Engineer: The target is a PPOX class probable F420-dependent enzyme from Actinomycetes.

Target sequence: MTALPEAARALVDAPEFAVLATGERHQCVMWVGRDGDELFMVTKDFRRQARDVAADPRVSVVLYARDKPQHYARIEGVARLESEGATALMDRLALAYTGAPHVVADPAQETSRVVLRITPDKVAVYGSPR

Starting nanobody, numbered sequentially along the chain: EVQLVESGGGTVQPGGSLRLSCEVSGTGFMILQMGWDRQAPGKQRELVATINILDNARYADSVKGRFAISRDKDKNTVYLEMNNLKPEDTAVYYCDVVILYHETFKLKQSWGQGTQVTVSS

The predicted pose of the binder on its target:
Amino acid sequence: MTALPEAARALVDAPEFAVLATGERHQCVMWVGRDGDELFMVTKDFRRQARDVAADPRVSVVLYARDKPQHYARIEGVARLESEGATALMDRLALAYTGAPHVVADPAQETSRVVLRITPDKVAVYGSPR
Amino acid sequence: EVQLVESGGGTVQPGGSLRLSCEVSGTGFMILQMGWDRQAPGKQRELVATINILDNARYADSVKGRFAISRDKDKNTVYLEMNNLKPEDTAVYYCDVVILYHETFKLKQSWGQGTQVTVSS
Repeated sequence: MTALPEAARALVDAPEFAVLATGERHQCVMWVGRDGDELFMVTKDFRRQARDVAADPRVSVVLYARDKPQHYARIEGVARLESEGATALMDRLALAYTGAPHVVADPAQETSRVVLRITPDKVAVYGSPR
Repeated sequence: EVQLVESGGGTVQPGGSLRLSCEVSGTGFMILQMGWDRQAPGKQRELVATINILDNARYADSVKGRFAISRDKDKNTVYLEMNNLKPEDTAVYYCDVVILYHETFKLKQSWGQGTQVTVSS
């Protein structure tokens, strides 16, 4: 595990939007949060990123400052899927990104939610926040 | 490589409106964000507005309520609707794009050639 530099923590906490790379050439934009220096994301178990992580846990994450995109972090690590706590973490993410708790659109799909928990092992920060 | 084609600039009187557009083309990358910067004579380039792939938009304080950014997902095109234009909006407006290359997972920001907007004279 690699500690996140302060600049990378700031990008997560802003919050800025993350790009998650999984498997072969799959990239998607995700909400991201952290517990200490571990990252978390919430998805559904049938989504491509969840299936990719189940097959190969190596992932990369990019976070960039929307107002100064030359300032960005590239985080490489190992992801794992967790079923517990997905609803609580989804509420935390919804509050951070929208200012409101998660709204359940399809109750049948709520049981498909999974946490992508990412342990960083390489972090690079580019540019300066100012 | 990424290509940006801007259009829509021109001269208008104060209180007028213009719509800028910028089409982004190329292969091998994901577009994360599109936006507009401007540079007035003798001034530093400044950010005007951005919109990301999730339609989250941000504006400079000087244009809030007057300018609106939008995009056409199908055409990789970003628009800037500029209303209630003022002399201080006179500048060269640059389309900008933030891309992520699929193969290298490296981020790059690129700018267009610019389009002149002139308010009054």

Analyst: The structures are computed, so every effect on binding is a prediction rather than a measurement.

Engineer: What does Q109H do in the binder's CDR3?

Analyst: Gln109 rests against target Pro69 and hydrogen-bonds to target Gln70. The mutant is predicted to bind more weakly than the starting design, which remains the reference. His109 keeps the proline contact but loses the hydrogen bond, and binder Asn56 loses its bond to target Arg66. Those missing polar links may explain the drop.

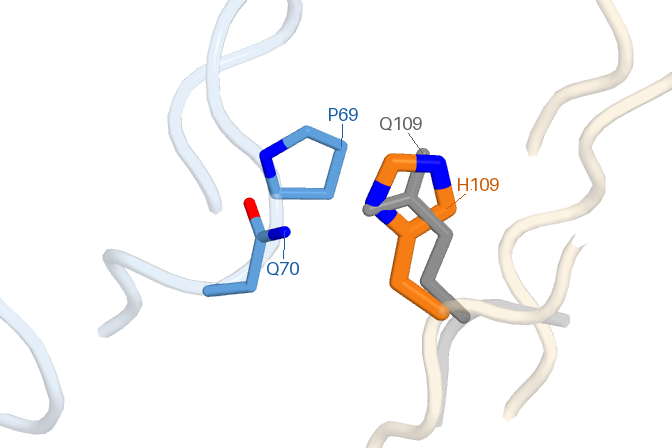
Q109H beside target Pro69 and Gln70, with the old side chain gray, the new one orange and target residues blue. These views use one predicted model apiece and draw its polar contacts as dashes; a bond that most other predictions lack is treated as absent in the text.

Engineer: And L32Y, in CDR1?

Analyst: Leu32 sits against target Val19 and Tyr64. The predicted loss is large, and the model finds no reliable placement for the binder. Tyrosine may be too bulky for this hydrophobic spot.

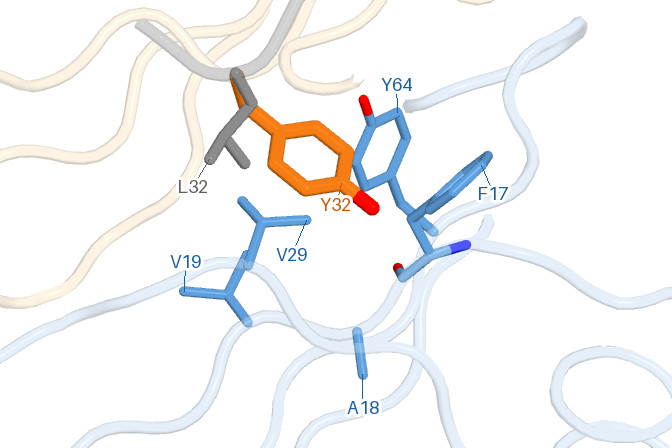
L32Y overlaid on the reference pose, near target Phe17, Val19, Val29 and Tyr64.

Engineer: What about N52H, in CDR2?

Analyst: Asn52 only grazes target Phe17 and Tyr64. The mutant is predicted to bind more tightly and becomes the reference. His52 lies against target Phe17 and Arg66, and its ring probably fills that space better. Binder Asp55 takes over from Asn56, touching Phe17 and forming a salt bridge with Arg66. Binder Phe105 gains a backbone hydrogen bond to target Arg74, while binder Arg58 loses its salt bridge with target Asp67.

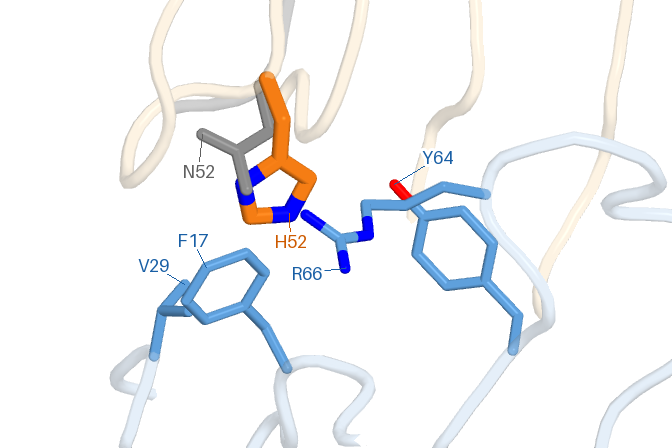
N52H among target Phe17, Val29, Tyr64 and Arg66.

Engineer: With His52 carried forward, how does L100Y fare in CDR3?

Analyst: Leu100 contacts Val19 on a target strand. The mutant scores below the reference. Tyr100 keeps that contact and also reaches target Gln27 and Val62, but binder Phe105 comes off Val19, and binder His102 loses its backbone hydrogen bond to Gln27. The larger ring seems to make its contacts at its neighbors' expense.

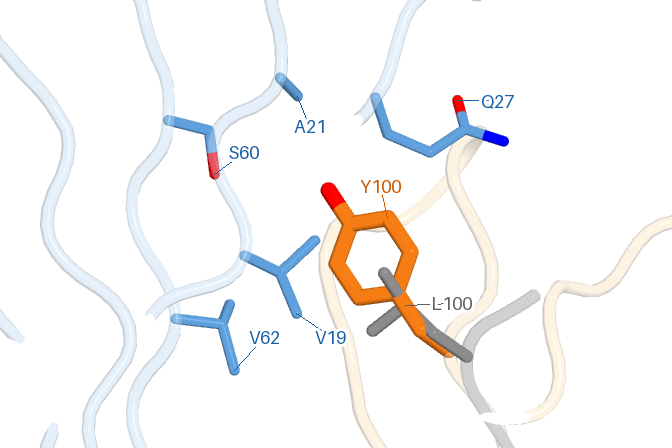
L100Y with target Val19, Gln27 and Val62 nearby.

Engineer: What happens with I53R, in CDR2?

Analyst: Ile53 touches target Val29. Predicted binding is far weaker, with no dependable bound arrangement. A long, charged side chain is probably a poor partner for that nonpolar valine.

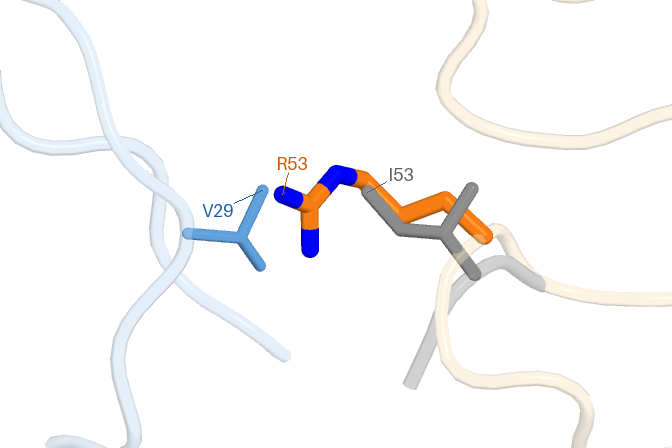
I53R superimposed on the reference pose beside target Val29.

Engineer: And T104S, in CDR3?

Analyst: Thr104 makes a backbone hydrogen bond to target Arg74. The mutant scores about level with the reference, so threonine stays. Ser104 has only a glancing contact with Arg74, which suggests that neither threonine's methyl group nor that particular bond is decisive.

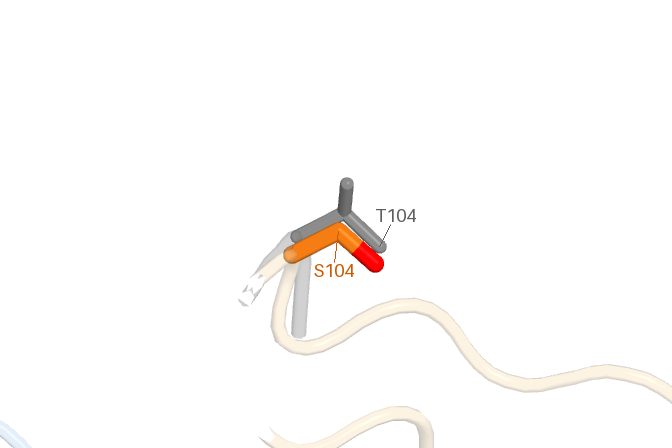
T104S, with no target residue close enough to be drawn.

Engineer: How about L54E, in CDR2?

Analyst: Leu54 lies against target Phe17 and Val29. Predicted binding is essentially unchanged, and leucine is retained. Glu54 touches the same residues, perhaps using its methylene groups while the charge stays in water.

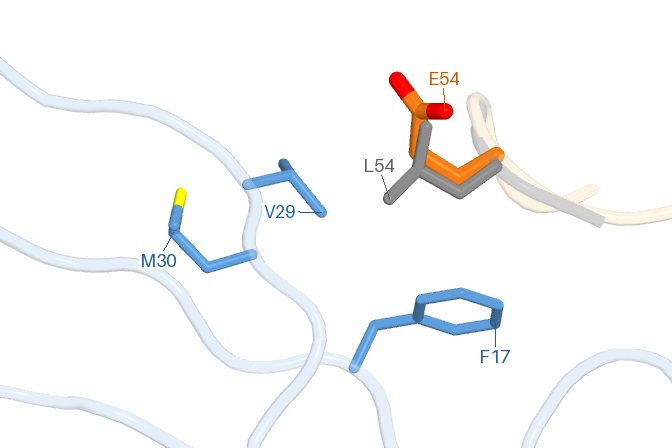
L54E next to target Phe17, Val29 and Met30.

Engineer: What does M30N do in the binder's CDR1?

Analyst: Binder Met30 just brushes target Gln27 and Val29. The result is a predicted loss. Asn30 hydrogen-bonds to Gln27, and binder Tyr101 gains a backbone bond to it, but binder His102 loses its own bonds there. The new arrangement apparently displaces a more useful one.

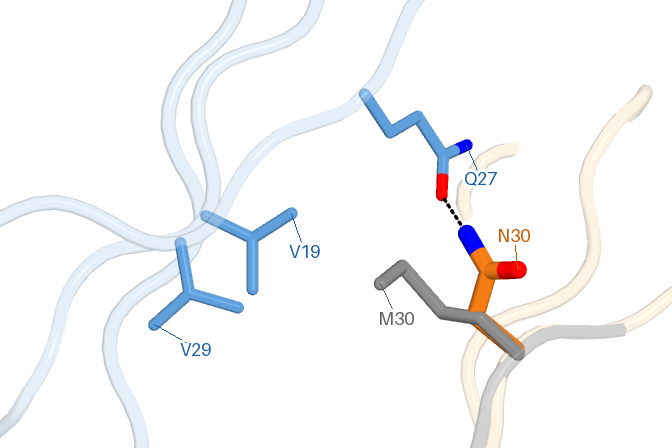
M30N near target Val19, Gln27 and Val29.

Engineer: And L107E, in CDR3?

Analyst: Leu107 nestles against target Tyr64 and Tyr72. The mutant scores far below the reference, and its placement on the target is uncertain. Burying a carboxylate against those rings would likely cost its hydration without supplying an opposite charge.

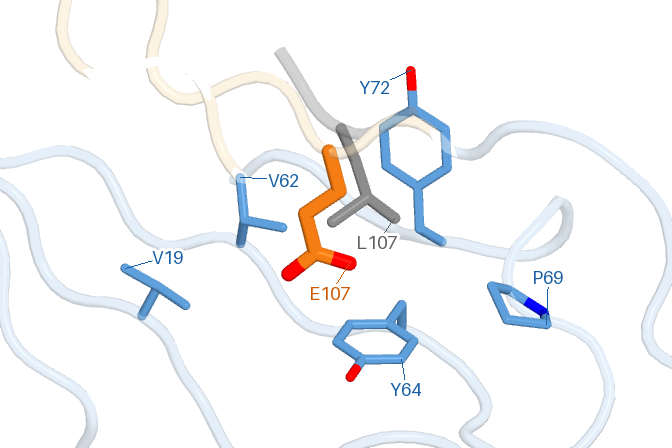
L107E overlaid on the reference pose, among target Val62, Tyr64, Pro69 and Tyr72.

Engineer: What about D55S, in CDR2?

Analyst: Asp55 touches target Phe17 and pairs with the charge of target Arg66. The prediction hardly moves, so aspartate stays. Ser55 keeps the Phe17 contact and hydrogen-bonds to Arg66, while binder Arg58 regains its salt bridge with target Asp67. Together these may make up for the lost charge pair.

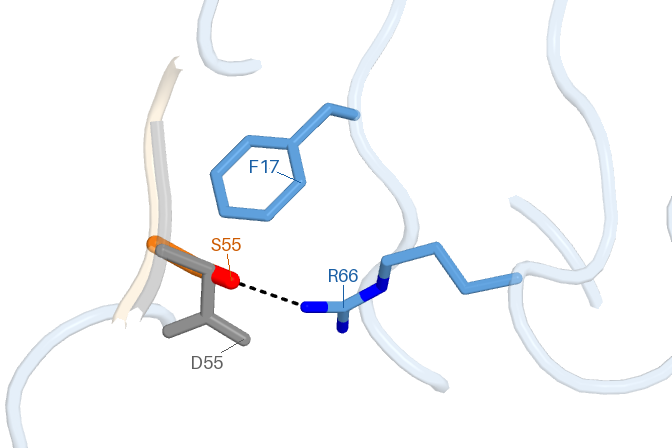
D55S beside target Phe17 and Arg66.

Engineer: How does K106D fare in CDR3?

Analyst: Lys106 makes only marginal contact with target Arg74. The mutant is predicted to bind much more weakly. The binder shifts on the target, and Asp106 finds no lasting partner. The local contacts don't explain so large an effect, though reversing the charge might alter the loop's shape.

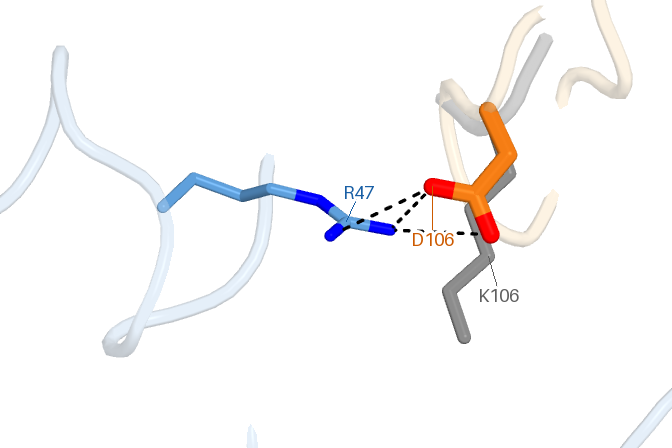
K106D near target Arg47, with the reference binder laid onto the mutant's pose.

Engineer: And R58Y, in CDR2?

Analyst: Arg58 sits close to target Arg66, another positive charge. The mutation gives a predicted loss. Tyr58 makes no consistent target contact, and although binder Asn56 returns to target Phe17, binder Asp55 loses both Phe17 and its salt bridge with Arg66. That rearrangement may outweigh any relief from repulsion.

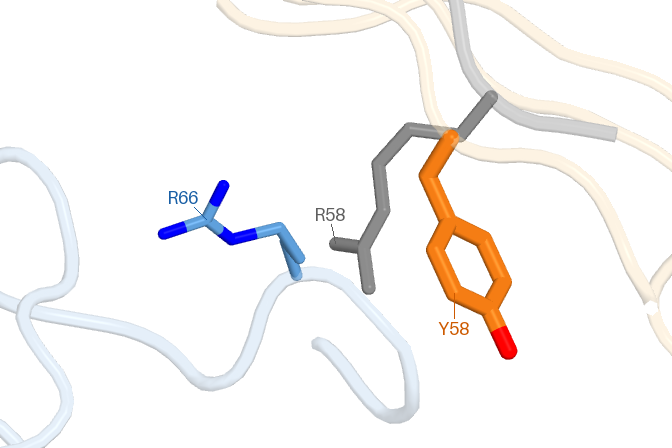
R58Y shown with target Arg66.

Engineer: What happens with L107Y?

Analyst: Leu107, again, contacts target Tyr64 and Tyr72. This mutant is on a par with the reference in the predictions and is not carried forward. Tyr107 keeps those contacts, adds target Val62 and hydrogen-bonds to the backbone of target Pro69. Binder Arg58 also regains target Asp67. The gains may be offset as binder Phe105 stops packing against target Arg74 and binder Gln109 loses its bond to target Gln70.

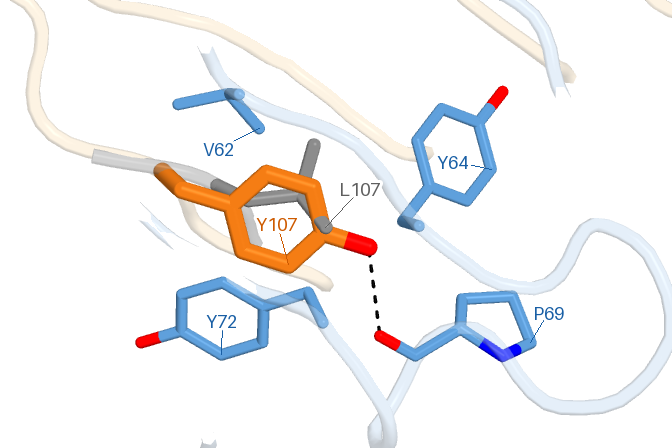
L107Y among target Val62, Tyr64, Pro69 and Tyr72.

Engineer: How about L100G?

Analyst: Leu100 covers target Val19 in the reference. The mutant shows a large predicted loss. Gly100 leaves Val19 and scarcely reaches target Gln27, and binder Gln33, Phe105 and Gln109 also give up contacts. Glycine probably leaves a gap and loosens CDR3. Since tyrosine also scores below leucine, a medium-sized side chain seems to fit best.

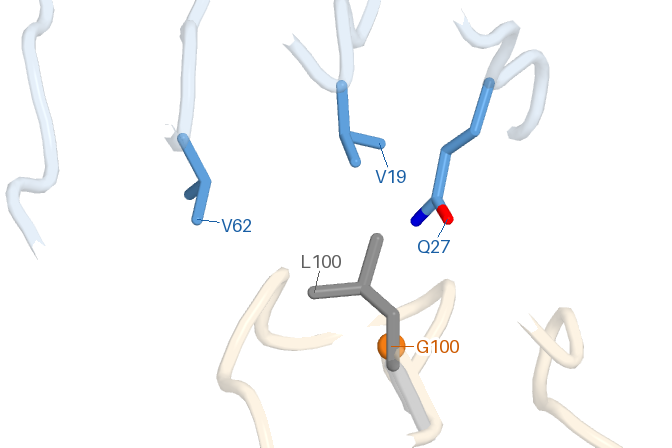
L100G beside target Val19, Gln27 and Val62.

Engineer: And F105Y, in CDR3?

Analyst: Phe105 lies across the target's strands, touching Val19, Ala21, Gln27, Ser60, Val61, Val62 and Arg74. The mutant is predicted to bind more weakly. Tyr105 loses the valine contacts and the backbone hydrogen bond to Arg74. Its hydroxyl probably keeps the ring from settling onto that hydrophobic surface.

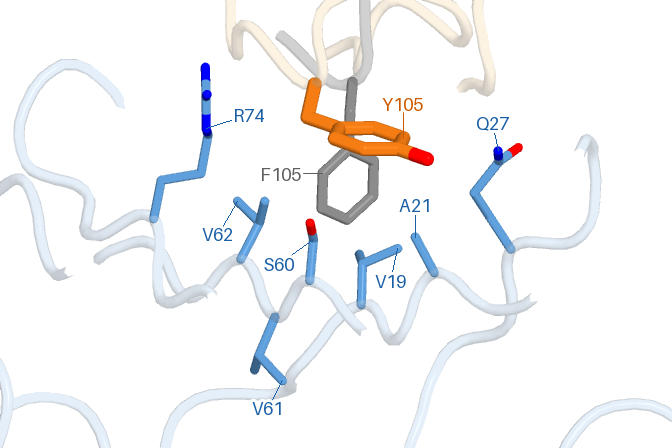
F105Y with target Val19, Ala21, Gln27, Ser60, Val61, Val62 and Arg74.

Engineer: What does D55F do?

Analyst: Asp55 has its contact with target Phe17 and its salt bridge to target Arg66. The mutant scores below the reference. Phe55 holds neither partner, although binder Arg58 recovers its bridge to target Asp67. Taken with the serine result, this suggests the position suits a small polar group that can bond to Arg66.

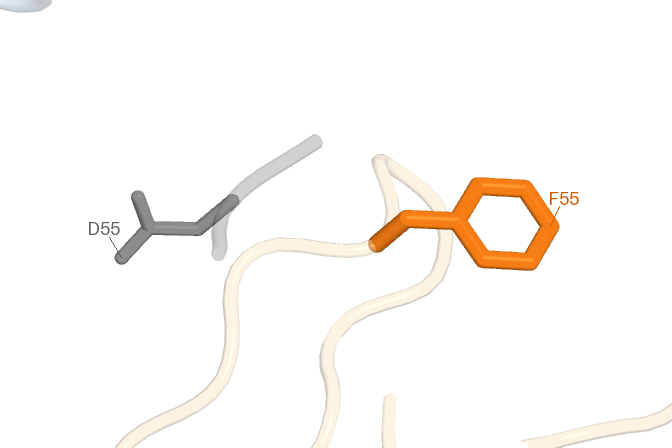
D55F with the reference binder laid onto the mutant's pose and no target residue near enough to draw.

Engineer: And T50F, in CDR2?

Analyst: Thr50 has no persistent contact with the target. The mutation brings a predicted gain, and this mutant becomes the reference. Phe50 presses against Arg66 and Asp67 in a target loop, with no contacts lost elsewhere. The ring likely spans a gap that threonine is too short to fill.

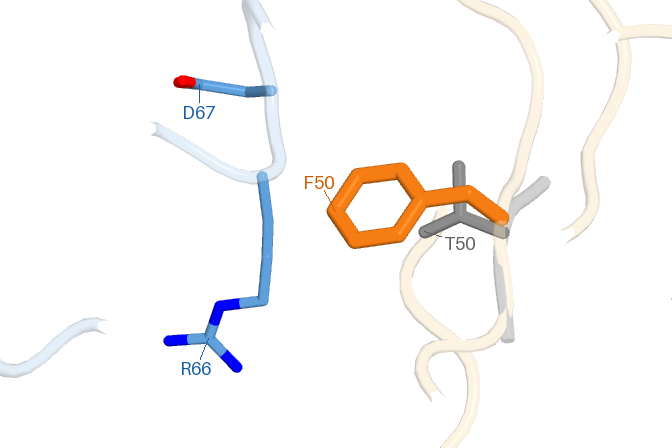
T50F beside target Arg66 and Asp67.

Engineer: Which design comes out best overall?

Analyst: The one carrying N52H and T50F. It is predicted to bind far more tightly than the start, and its interface is modeled with confidence.

Final sequence: EVQLVESGGGTVQPGGSLRLSCEVSGTGFMILQMGWDRQAPGKQRELVAFIHILDNARYADSVKGRFAISRDKDKNTVYLEMNNLKPEDTAVYYCDVVILYHETFKLKQSWGQGTQVTVSS

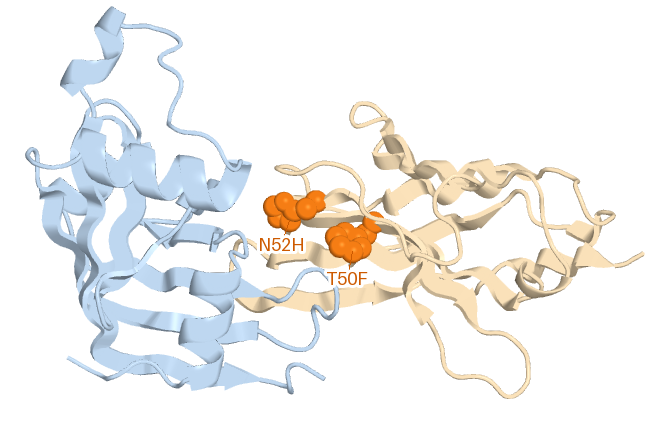
The final complex, with the target pale blue, the binder pale orange and the side chains from T50F and N52H as orange spheres.

Engineer: So what does this target want from a binder?

Analyst: The predictions favor closely fitted hydrophobic side chains over the target's strands: binder Leu32, Leu100 and Phe105 around target Val19, and leucine or tyrosine at binder position 107 against target Tyr64 and Tyr72. At the target's loops they favor rings at binder positions 50 and 52, both against Arg66, with aspartate or serine at 55 bonding to it. Hydrogen bonds from binder His102 to target Gln27 and from binder Gln109 to target Gln70 also appear worth preserving. Binder positions 54 and 104 tolerate glutamate and serine, respectively.

On the binder, the predictions disfavor tyrosine at 32, 58, 100 or 105, glycine at 100 and phenylalanine at 55, as well as arginine at 53, aspartate at 106 and glutamate at 107. Added bulk seems to help where it reaches unused target surface, and tends to hurt where the existing side chain already fits.